# Side-chain chemistry of a minibinder for a PqiC family protein

The site on this PqiC family protein from *Vibrio taketomensis* posed a mixed chemical problem. Tyrosines and aliphatic side chains offered surface to bury, while the surrounding loops carried charges and backbone groups that needed either water or polar partners. A helical minibinder of 93 residues had to accommodate both. All structures and binding effects described here were computed, not measured.

Target sequence: MRYILMVCCLALVACSSQPTSNNQQYLLPDSEQAIVASSKAPLLVIDVELAQYLDVDGIVYRVSDSEVIEAKQNQWAMDLRRQLQNQIVAQLKAKQTQYWPVQLNNALKTQDSDSLVVNIERFNGSYTGDAQVSGEWMLISPEGKIHQVQTFNYAVPLDNEGYAALVKAMSEGLQMVTDEISASF

Starting binder sequence: QSLIAEMLDSFLANFNFDAGPPLFAEIIKMADDGNKEEAKSAAEEVLEKIDEARAEFKKKKVSDEEREEAEKEFRRIRTRFKFGLDAIDEDDQ

Backbone model:
């Protein structure tokens, strides 16, 4: 009796969890927050650096303290570095008024502009059951003087199973990073 | 580590079941060693036992706060092995 009920429950779970052969592609969700920054404020040049193991097409999952795997059928739809740069610019535009954030690009001259360098060390799912978002950010003057350095280390629980919930949790971690950055201005 | 997490760990131990990182690491190593079908079966069995333990825990008389926290921990533990199973399936495809 109890065994039969458990087998029925497992069959339902197994059916719902069957892998597909389709490659799924993910974007970090856009911020829905209104822009409060002024385009007349001083520029802040945003530069994102990824740890090398994160600079891959697949979503990364940490399976131990020293081992990661890259998902083969659940991939970023756009280069993760670029997505993070876009999202940090957008989120800082919604969270502070000290700066006008802009992306680093070849046509942009940064003379007389502060820079925000964000080093991403973790941006992954984890065997601990959470999404991990960690690294450090630096606020740098045009002369190259470091005004601030802060580390961040966020573990965000997933509200569901699967890669969509993982992407959402990592996005929530990124929002915590930009909350911290904006509060420091 | 919270008191609720310690209570849940004790409950799982008394249920004669361990779903921690060491078991997950064994399953991943099994798949890496080429025993992918066995690794999938082991992950599926762990998911089944988590669901059984979760159902048995719902019978305990605990506060609403304790129940909510335990459900979060069950989801967290289950998520670990679900991602493991999905990763093994992707690699096998």
């Amino acid at each position: 009796m109890r065994y039969i009920l458990m087998v029925c429950c497992l069959a339902l779970v197994a059916c719902s969890s069957q892998p597909t052969s389709n490659n799924q592609q993910y974007l970090l969700p856009d911020s829905e927050q209104a822009i409060v920054a002024s385009s007349k404020a001083p520029l802040l040049v945003i530069d994102v650096e990824l740890a090398q193991y994160l600079d891959v097409d697949g979503i990364v999952y940490r399976v131990s303290d020293s081992e990661v795997i890259e998902a083969k059928q659940n991939q970023w739809a756009m280069d993760l570095r670029r997505q993070l740069q876009n999202q940090i610019v957008a989120q800082l535009k919604a969270k502070q008024t000290q700066y006008w954030p802009v992306q680093l690009n070849n046509a942009l001259k940064t003379q007389d502009s502060d820079s925000l360098v964000v080093n991403i060390e973790r941006f992954n799912g984890s065997y601990t059951g959470d999404a991990q978002v960690s690294g450090e950010w630096m606020l740098i003057s045009p002369e190259g003087k470091i005004h601030q350095v802060q580390t961040f280390n966020y573990a965000v629980p997933l509200d569901n199973e699967g890669y969509a919930a993982l992407v959402k949790a990592m996005s929530e971690g990124l929002q915590m990073v930009t909350d911290e950055i904006s509060a420091s201005f | 580590q919270s008191l609720i997490a310690e209570m849940l760990d004790s409950f799982l131990a008394n249920f004669n079941f361990d779903a921690g990182p060491p078991l997950f690491a064994e399953i991943i190593k099994m798949a890496d060693d080429g025993n992918k079908e066995e690794a999938k079966s082991a992950a599926e069995e762990v998911l089944e036992k988590i669901d059984e333990a979760r159902a048995e825990f719902k019978k305990k008389k605990v506060s609403d706060e304790e129940r909510e926290e335990a459900e979060k921990e069950f989801r967290r533990i289950r998520t670990r092995f679900k991602f493991g199973l999905d990763a093994i399936d992707e690699d096998d495809q």

The binder met the target through helices 2 and 4. Each variant was made from the best design so far and compared with it, and only substitutions from beneficial variants were carried forward.

## 1. Arg75→Tyr

Binder Arg75, on helix 4, only grazed target Leu158, Asp159 and Asn160. Tyrosine here was predicted to be deleterious, and the variant could not be placed reliably on the target. Such light contact explained little, although a positive charge may have been useful near this acidic loop.

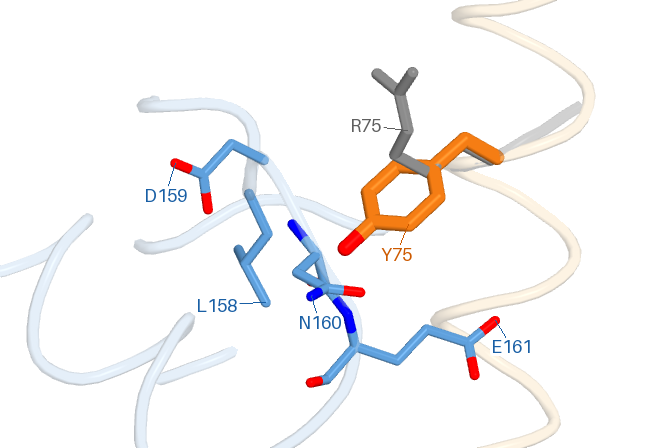
Arg75→Tyr laid onto the earlier design's pose, with the old side chain in gray, the new one in orange and target Leu158, Asp159, Asn160 and Glu161 in blue. Only one of the repeated predictions is pictured each time, with dashes for its possible hydrogen bonds; a bond that most other predictions lack is treated as absent in the text.

## 2. Ile28→Tyr

On helix 2, binder Ile28 rested against target Val63. The substitution was predicted to be neutral. Tyrosine kept that contact without finding another partner, while binder Arg78 stopped packing against target Glu161. The ring apparently did the same nonpolar job as isoleucine, and the starting design was retained.

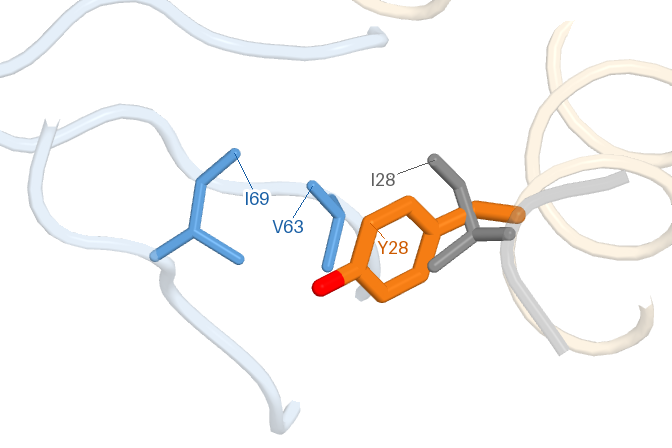
Ile28→Tyr near target Val63 and Ile69.

## 3. Glu52→Trp/Arg78→Tyr/Lys82→Tyr/Glu90→Ser

Binder Glu52, on helix 3, had no consistent target partner. On helix 4, Arg78 and Lys82 lay against target Glu161, with Arg78 forming a salt bridge. Binder Glu90 touched target Ala71 and Gln73 and hydrogen-bonded to Asn74 and the backbone of Lys72.

The combination was predicted to be deleterious, and its binding mode was uncertain. Serine was probably too short to replace the glutamate's bonds, and two positive charges near target Glu161 were gone, but no single substitution could be blamed.

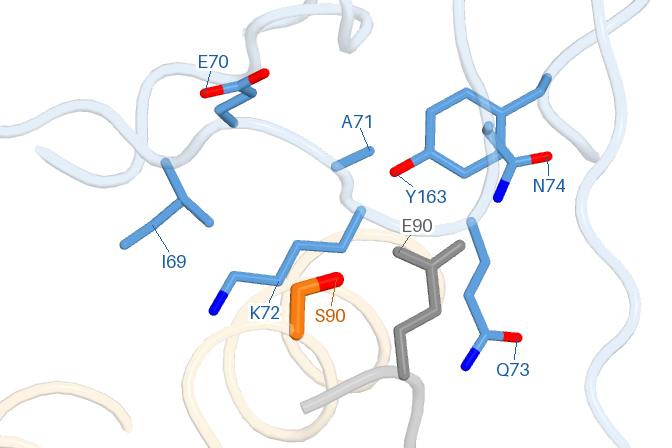
Glu90→Ser beside target Ala71, Lys72, Gln73 and Asn74.

## 4. Arg78→Phe

This variant changed only binder Arg78, the salt-bridge partner of target Glu161. The predicted effect was deleterious, with no dependable model of the complex. Phenylalanine offers a carboxylate neither a positive charge nor a hydrogen-bond donor, which may have mattered in the starting interface.

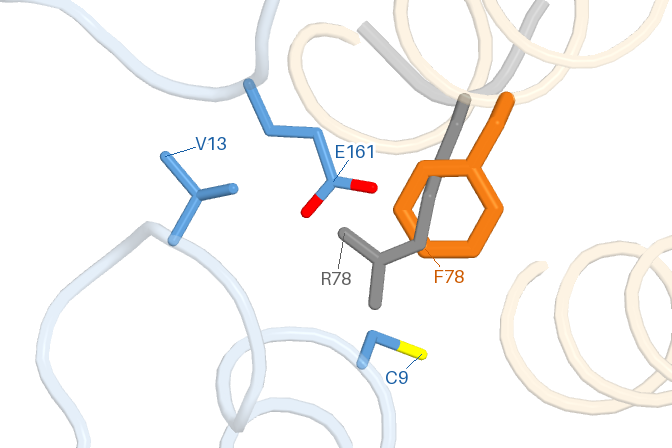
Arg78→Phe with target Glu161, Val13 and Cys9.

## 5. Arg78→Leu

Here an aliphatic side chain replaced the binder arginine that paired with target Glu161. Leucine was predicted to be deleterious, and the binder's position was again unresolved. Since it suits helices well, the likelier problem was the loss of a polar partner for the glutamate.

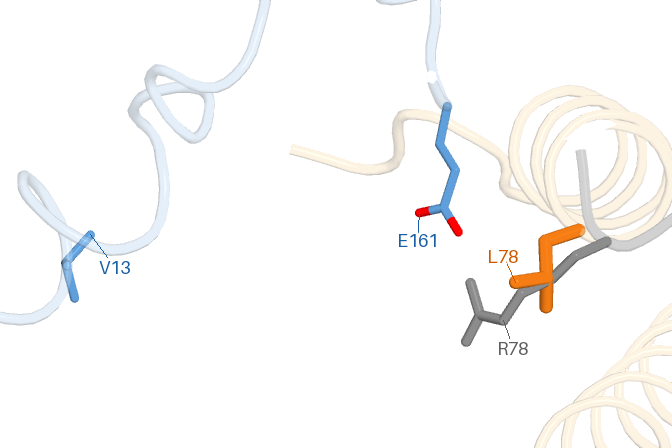
Arg78→Leu with target Glu161 and Val13.

## 6. Glu48→Gln/Glu52→Asp/Lys82→Gln/Phe83→Ile

Binder Glu48 and Glu52, on helix 3, made no lasting target contacts, and Lys82 touched target Glu161. Binder Phe83, on helix 4, sat among target Tyr61, Leu158, Gly162, Tyr163 and Leu166.

Together the substitutions were predicted to be deleterious, leaving no trustworthy bound structure. Isoleucine branches close to the backbone and may have fitted this hydrophobic pocket poorly, though the other changes could also have contributed.

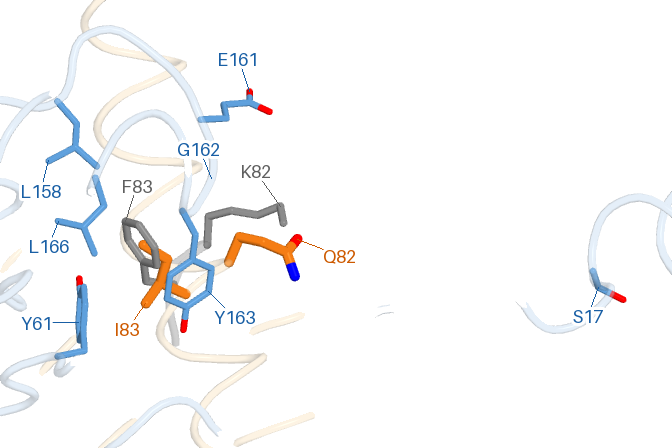
Phe83→Ile and Lys82→Gln near target Tyr61, Leu158, Glu161, Tyr163 and Leu166.

## 7. Phe24→Ile/Arg76→Lys

Binder Phe24, on helix 2, covered target Val63 and Tyr127. Binder Arg76, on helix 4, lay along target Thr128 and Gly129, hydrogen-bonding to the Thr128 backbone and forming a salt bridge with Asp130.

This pair was predicted to be deleterious, and no convincing complex emerged. Both substitutions look conservative, yet isoleucine lacks a flat ring and lysine lacks arginine's spread of hydrogen-bond donors. Either loss might have been responsible.

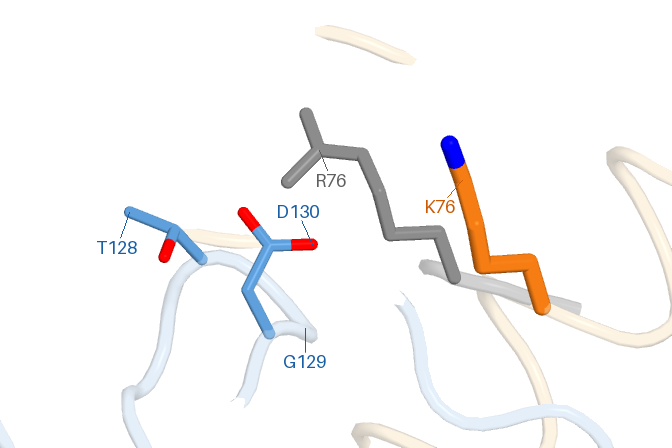
Arg76→Lys beside target Thr128, Gly129 and Asp130.

## 8. Glu48→Gln/Arg76→Lys/Lys82→Arg/Asp91→Glu

Binder Glu48 had no regular partner, Arg76 engaged target Thr128 to Asp130, and Lys82 touched target Glu161. Binder Asp91, on helix 4, formed a salt bridge with target Lys72.

The set was predicted to be deleterious, and its placement was doubtful. Every charge at these contacts was preserved, so side-chain length and shape may have mattered. Lysine at position 76 had now appeared in two deleterious variants, though never alone.

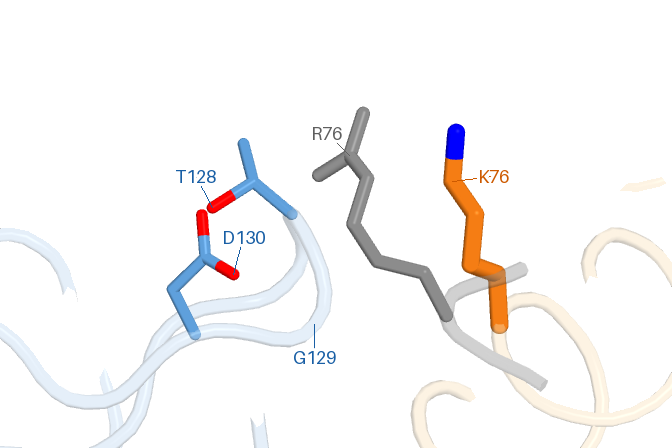
Arg76→Lys with target Thr128, Gly129 and Asp130.

## 9. Pro21→Phe

Binder Pro21, on helix 2, nestled against target Tyr127. Phenylalanine was predicted to be deleterious, with no well-defined binding mode. Proline's compact ring often sits well on an aromatic face, and the larger residue may have crowded the tyrosine or loosened the binder's backbone.

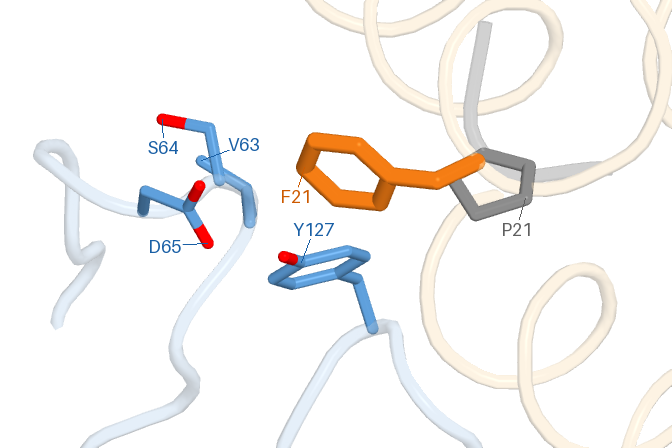
Pro21→Phe laid onto the earlier design's pose, near target Tyr127, Val63, Ser64 and Asp65.

## 10. Ile28→Tyr/Asp32→Lys/Phe83→Leu/Ala87→Ile

On binder helix 2, Ile28 touched target Val63, and Asp32 sat near the like charge of target Glu67. On helix 4, Phe83 occupied the hydrophobic pocket and Ala87 touched target Ile69.

The variant was predicted to be beneficial and became the best design so far. Binder Lys32 formed a salt bridge with target Glu67. Binder Tyr28 hydrogen-bonded to that glutamate and reached target Ile69 as well as Val63. Binder Leu83 kept target Tyr61, Tyr163 and Leu166 but released Leu158 and Gly162, while Ile87 spanned target Tyr61 and Ile69. Nearby, binder Thr79 settled against target Gly129 and Leu158.

Turning repulsion into attraction and redistributing nonpolar bulk were both plausible reasons. Tyr28 had been neutral alone, so any benefit from it probably depended on the other changes.

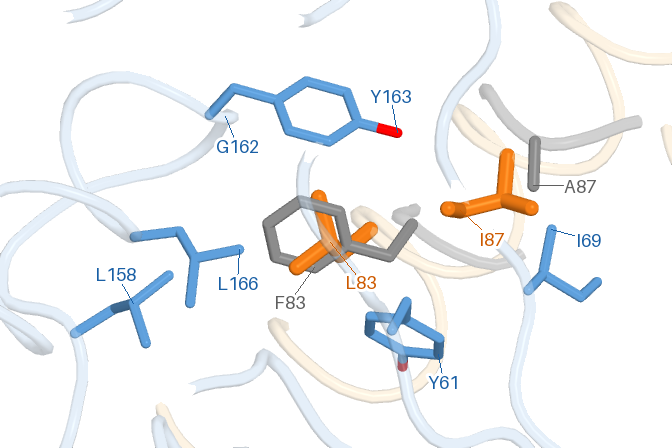
Phe83→Leu and Ala87→Ile among target Tyr61, Ile69, Leu158, Tyr163 and Leu166.

## 11. Arg75→Lys/Arg78→Glu/Glu90→Arg/Gln93→Asn

Binder Arg75 brushed target Leu158 and Asp159, and Arg78 paired with target Glu161. Binder Glu90 now hydrogen-bonded to target Asn74, Tyr163 and the backbones of Lys72 and Gln73. The binder's terminal Gln93 also bonded to target Gln73.

These substitutions were predicted to be strongly deleterious, and the complex could not be modelled reliably. The charge reversals were the main suspects, since they would bring glutamate toward target Glu161 and arginine toward target Lys72, but neither was tested separately.

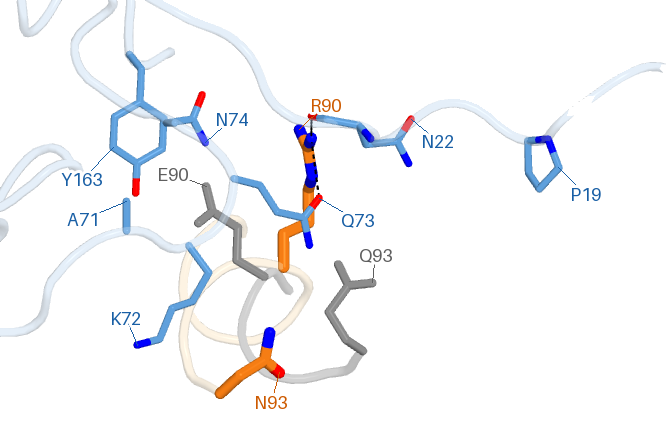
Glu90→Arg and Gln93→Asn near target Ala71, Lys72, Gln73, Asn74 and Tyr163.

## 12. Phe24→His/Arg76→Met

Binder Phe24 still lay on target Val63 and Tyr127, and Arg76 still bonded to target Asp130 and the Thr128 backbone. The predicted effect was strongly deleterious, with the binder's orientation left in doubt. Histidine is smaller and more polar than phenylalanine, and methionine cannot reproduce arginine's polar bonds. As in variant 7, the two positions could not be separated.

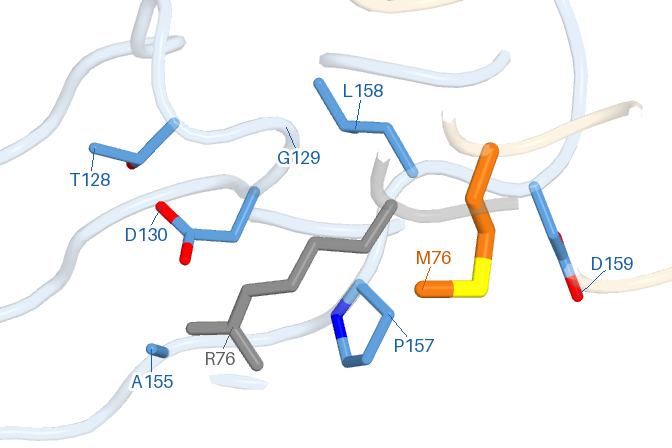
Arg76→Met near target Thr128, Gly129, Asp130 and Pro157.

## 13. Thr79→Ala/Arg80→Gln

On helix 4, binder Thr79 touched target Gly129 and Leu158. Binder Arg80 lay against target Tyr127 and hydrogen-bonded to the backbones of Tyr127 and Thr128, while its own backbone bonded to target Tyr61.

The pair was predicted to be strongly beneficial and was carried forward. Binder Ala79 contacted target Leu158, Asn160 and Glu161. Binder Gln80 gave up the Thr128 bond, kept the others and touched target Gly129. Binder Arg75 gained a hydrogen bond to the target Asp159 backbone, Arg76 reached target Pro157, and Arg78 packed against target Glu161, although Glu90 and Gln93 each lost a contact.

The smaller side chains probably let helix 4 settle closer to the target loop around Asp159, with alanine's helical preference perhaps helping. The credit belonged to the pair.

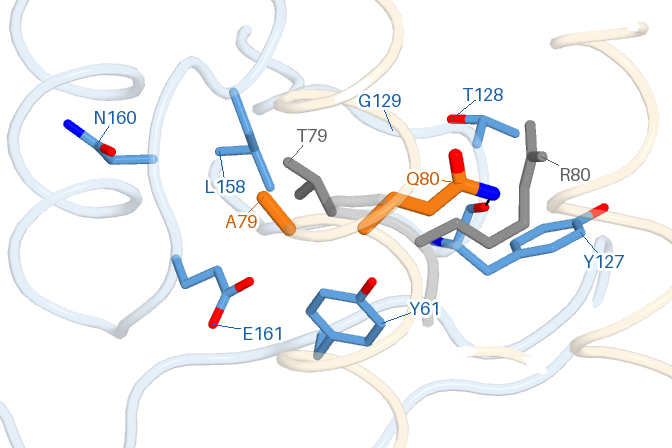
Arg80→Gln and Thr79→Ala beside target Tyr61, Tyr127, Gly129, Leu158, Asn160 and Glu161.

## 14. Lys29→Glu

Binder Lys29, on helix 2, had no persistent target contact. Reversing its charge was predicted to be deleterious. Glutamate found no partner either. Binder Phe24 gained target Tyr61, but Gln80 lost its backbone bond to that tyrosine, and Arg76 and Ile87 lost some packing. The contacts gave no direct explanation, though longer-range repulsion from the target's acidic residues was possible.

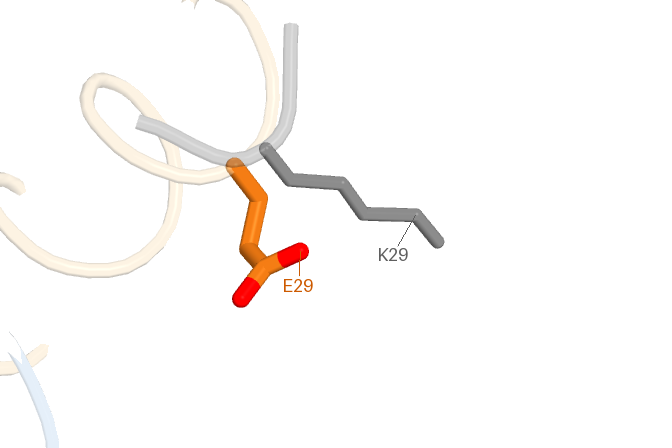
Lys29→Glu, with no target residue close enough to be drawn.

## 15. Leu83→Ala

Binder Leu83 sat against target Tyr61, Tyr163 and Leu166. Shortening it was predicted to be strongly deleterious, and no credible bound arrangement was found. A methyl group probably left the pocket underfilled. Because this substitution came alone, it gave the clearest evidence that position 83 needed nonpolar bulk.

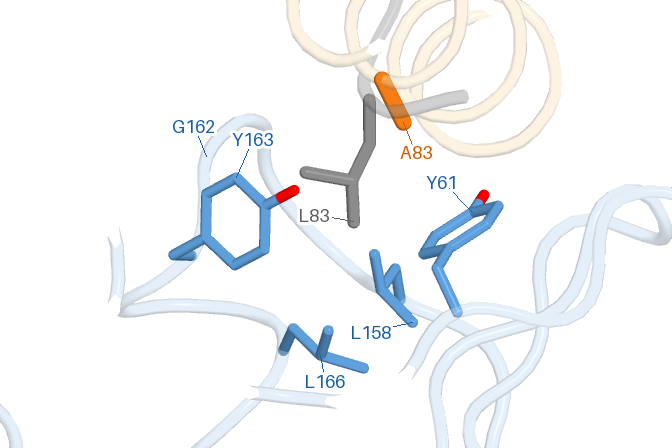
Leu83→Ala among target Tyr61, Leu158, Gly162, Tyr163 and Leu166.

## 16. Arg78→Tyr

Binder Arg78 lay against target Glu161 and formed a salt bridge with it. Tyrosine was predicted to be neutral, so arginine stayed. The ring made only glancing contact with the glutamate. Elsewhere, binder Phe24 gained target Tyr61 and Tyr28 gained target Ile69, which binder Asp91 lost.

Phenylalanine and leucine had been deleterious here in the starting design. The revised interface may have depended less on the salt bridge, or tyrosine's hydroxyl may have suited the polar surroundings better.

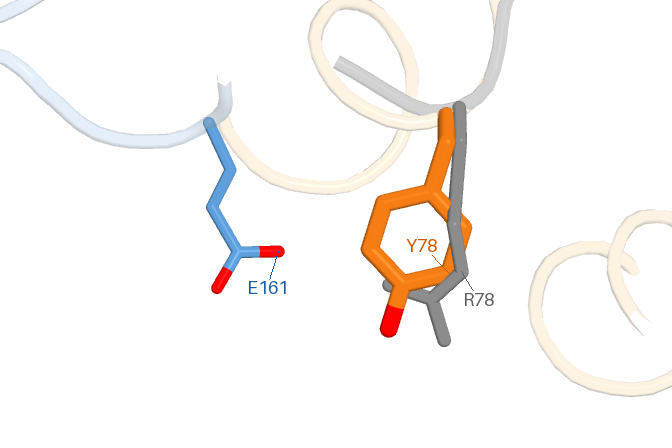
Arg78→Tyr beside target Glu161.

## 17. Gly84→Leu

Binder Gly84, within helix 4, just skimmed target Tyr61. Leucine was predicted to be beneficial and was kept, although it made no consistent target contact. Binder Phe24 gained target Tyr61, Ala25 gained target Tyr127, and Leu83 traded target Leu166 for Gly162. Hydrogen bonds from binder Tyr28 to target Glu67 and from the Gln80 backbone to target Tyr61 disappeared.

These mixed changes did not explain the gain. Replacing a flexible glycine may have steadied the helix or improved packing within the binder.

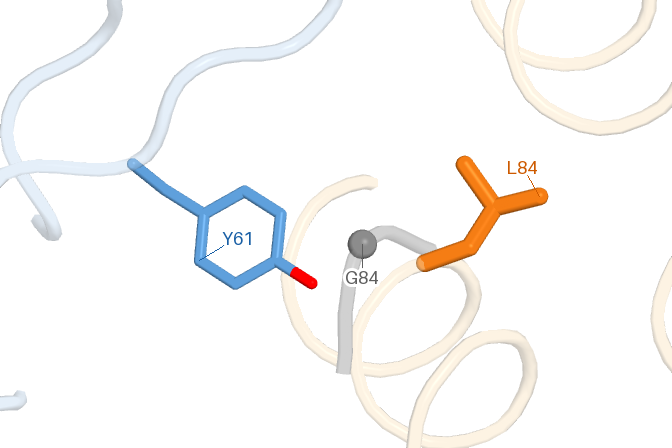
Gly84→Leu near target Tyr61.

## What the predictions favor at this site

Variant 17 was the best design overall. It carried Ile28→Tyr/Asp32→Lys/Thr79→Ala/Arg80→Gln/Phe83→Leu/Gly84→Leu/Ala87→Ile, and was predicted to be a large improvement on the start, with a confidently modelled interface.

Final binder sequence: QSLIAEMLDSFLANFNFDAGPPLFAEIYKMAKDGNKEEAKSAAEEVLEKIDEARAEFKKKKVSDEEREEAEKEFRRIRAQFKLLLDIIDEDDQ

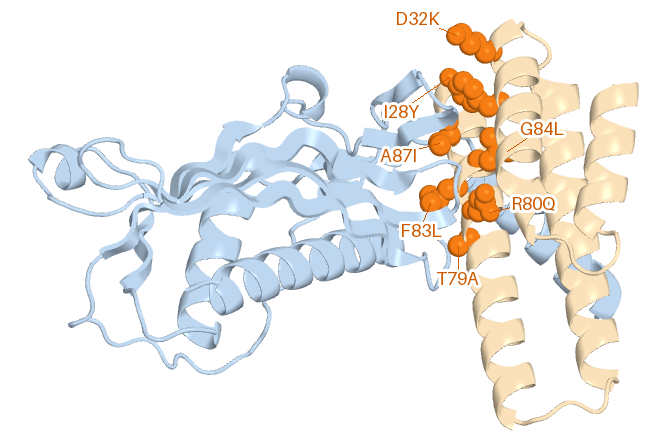
The final complex, with the target in pale blue, the binder in pale orange and side chains that differ from the start as orange spheres.

The predictions favored a nonpolar center built on binder Leu83 and Ile87, covering target Tyr61, Ile69 and Tyr163. Beside it, compact Pro21, aromatic Phe24 and Tyr28 on the binder covered target Tyr127 and Val63. Smaller residues at binder positions 79 and 80 were favored as a pair, as was leucine over glycine at 84.

Around that center, the favored designs matched the target's polar groups. Binder Lys32 faced target Glu67, Asp91 faced target Lys72, and Arg78 faced target Glu161, though tyrosine could replace Arg78 in a later design. Binder Arg75, Arg76, Gln80 and Glu90 supplied hydrogen bonds to the backbones of target loops.

The predictions argued against alanine at binder position 83, phenylalanine at 21, tyrosine at 75, glutamate at 29 and, in the starting design at least, purely nonpolar residues at 78. With less certainty, because the substitutions came in groups, they also discouraged replacing binder Phe24, Arg76 or Glu90, and placing like charges face to face.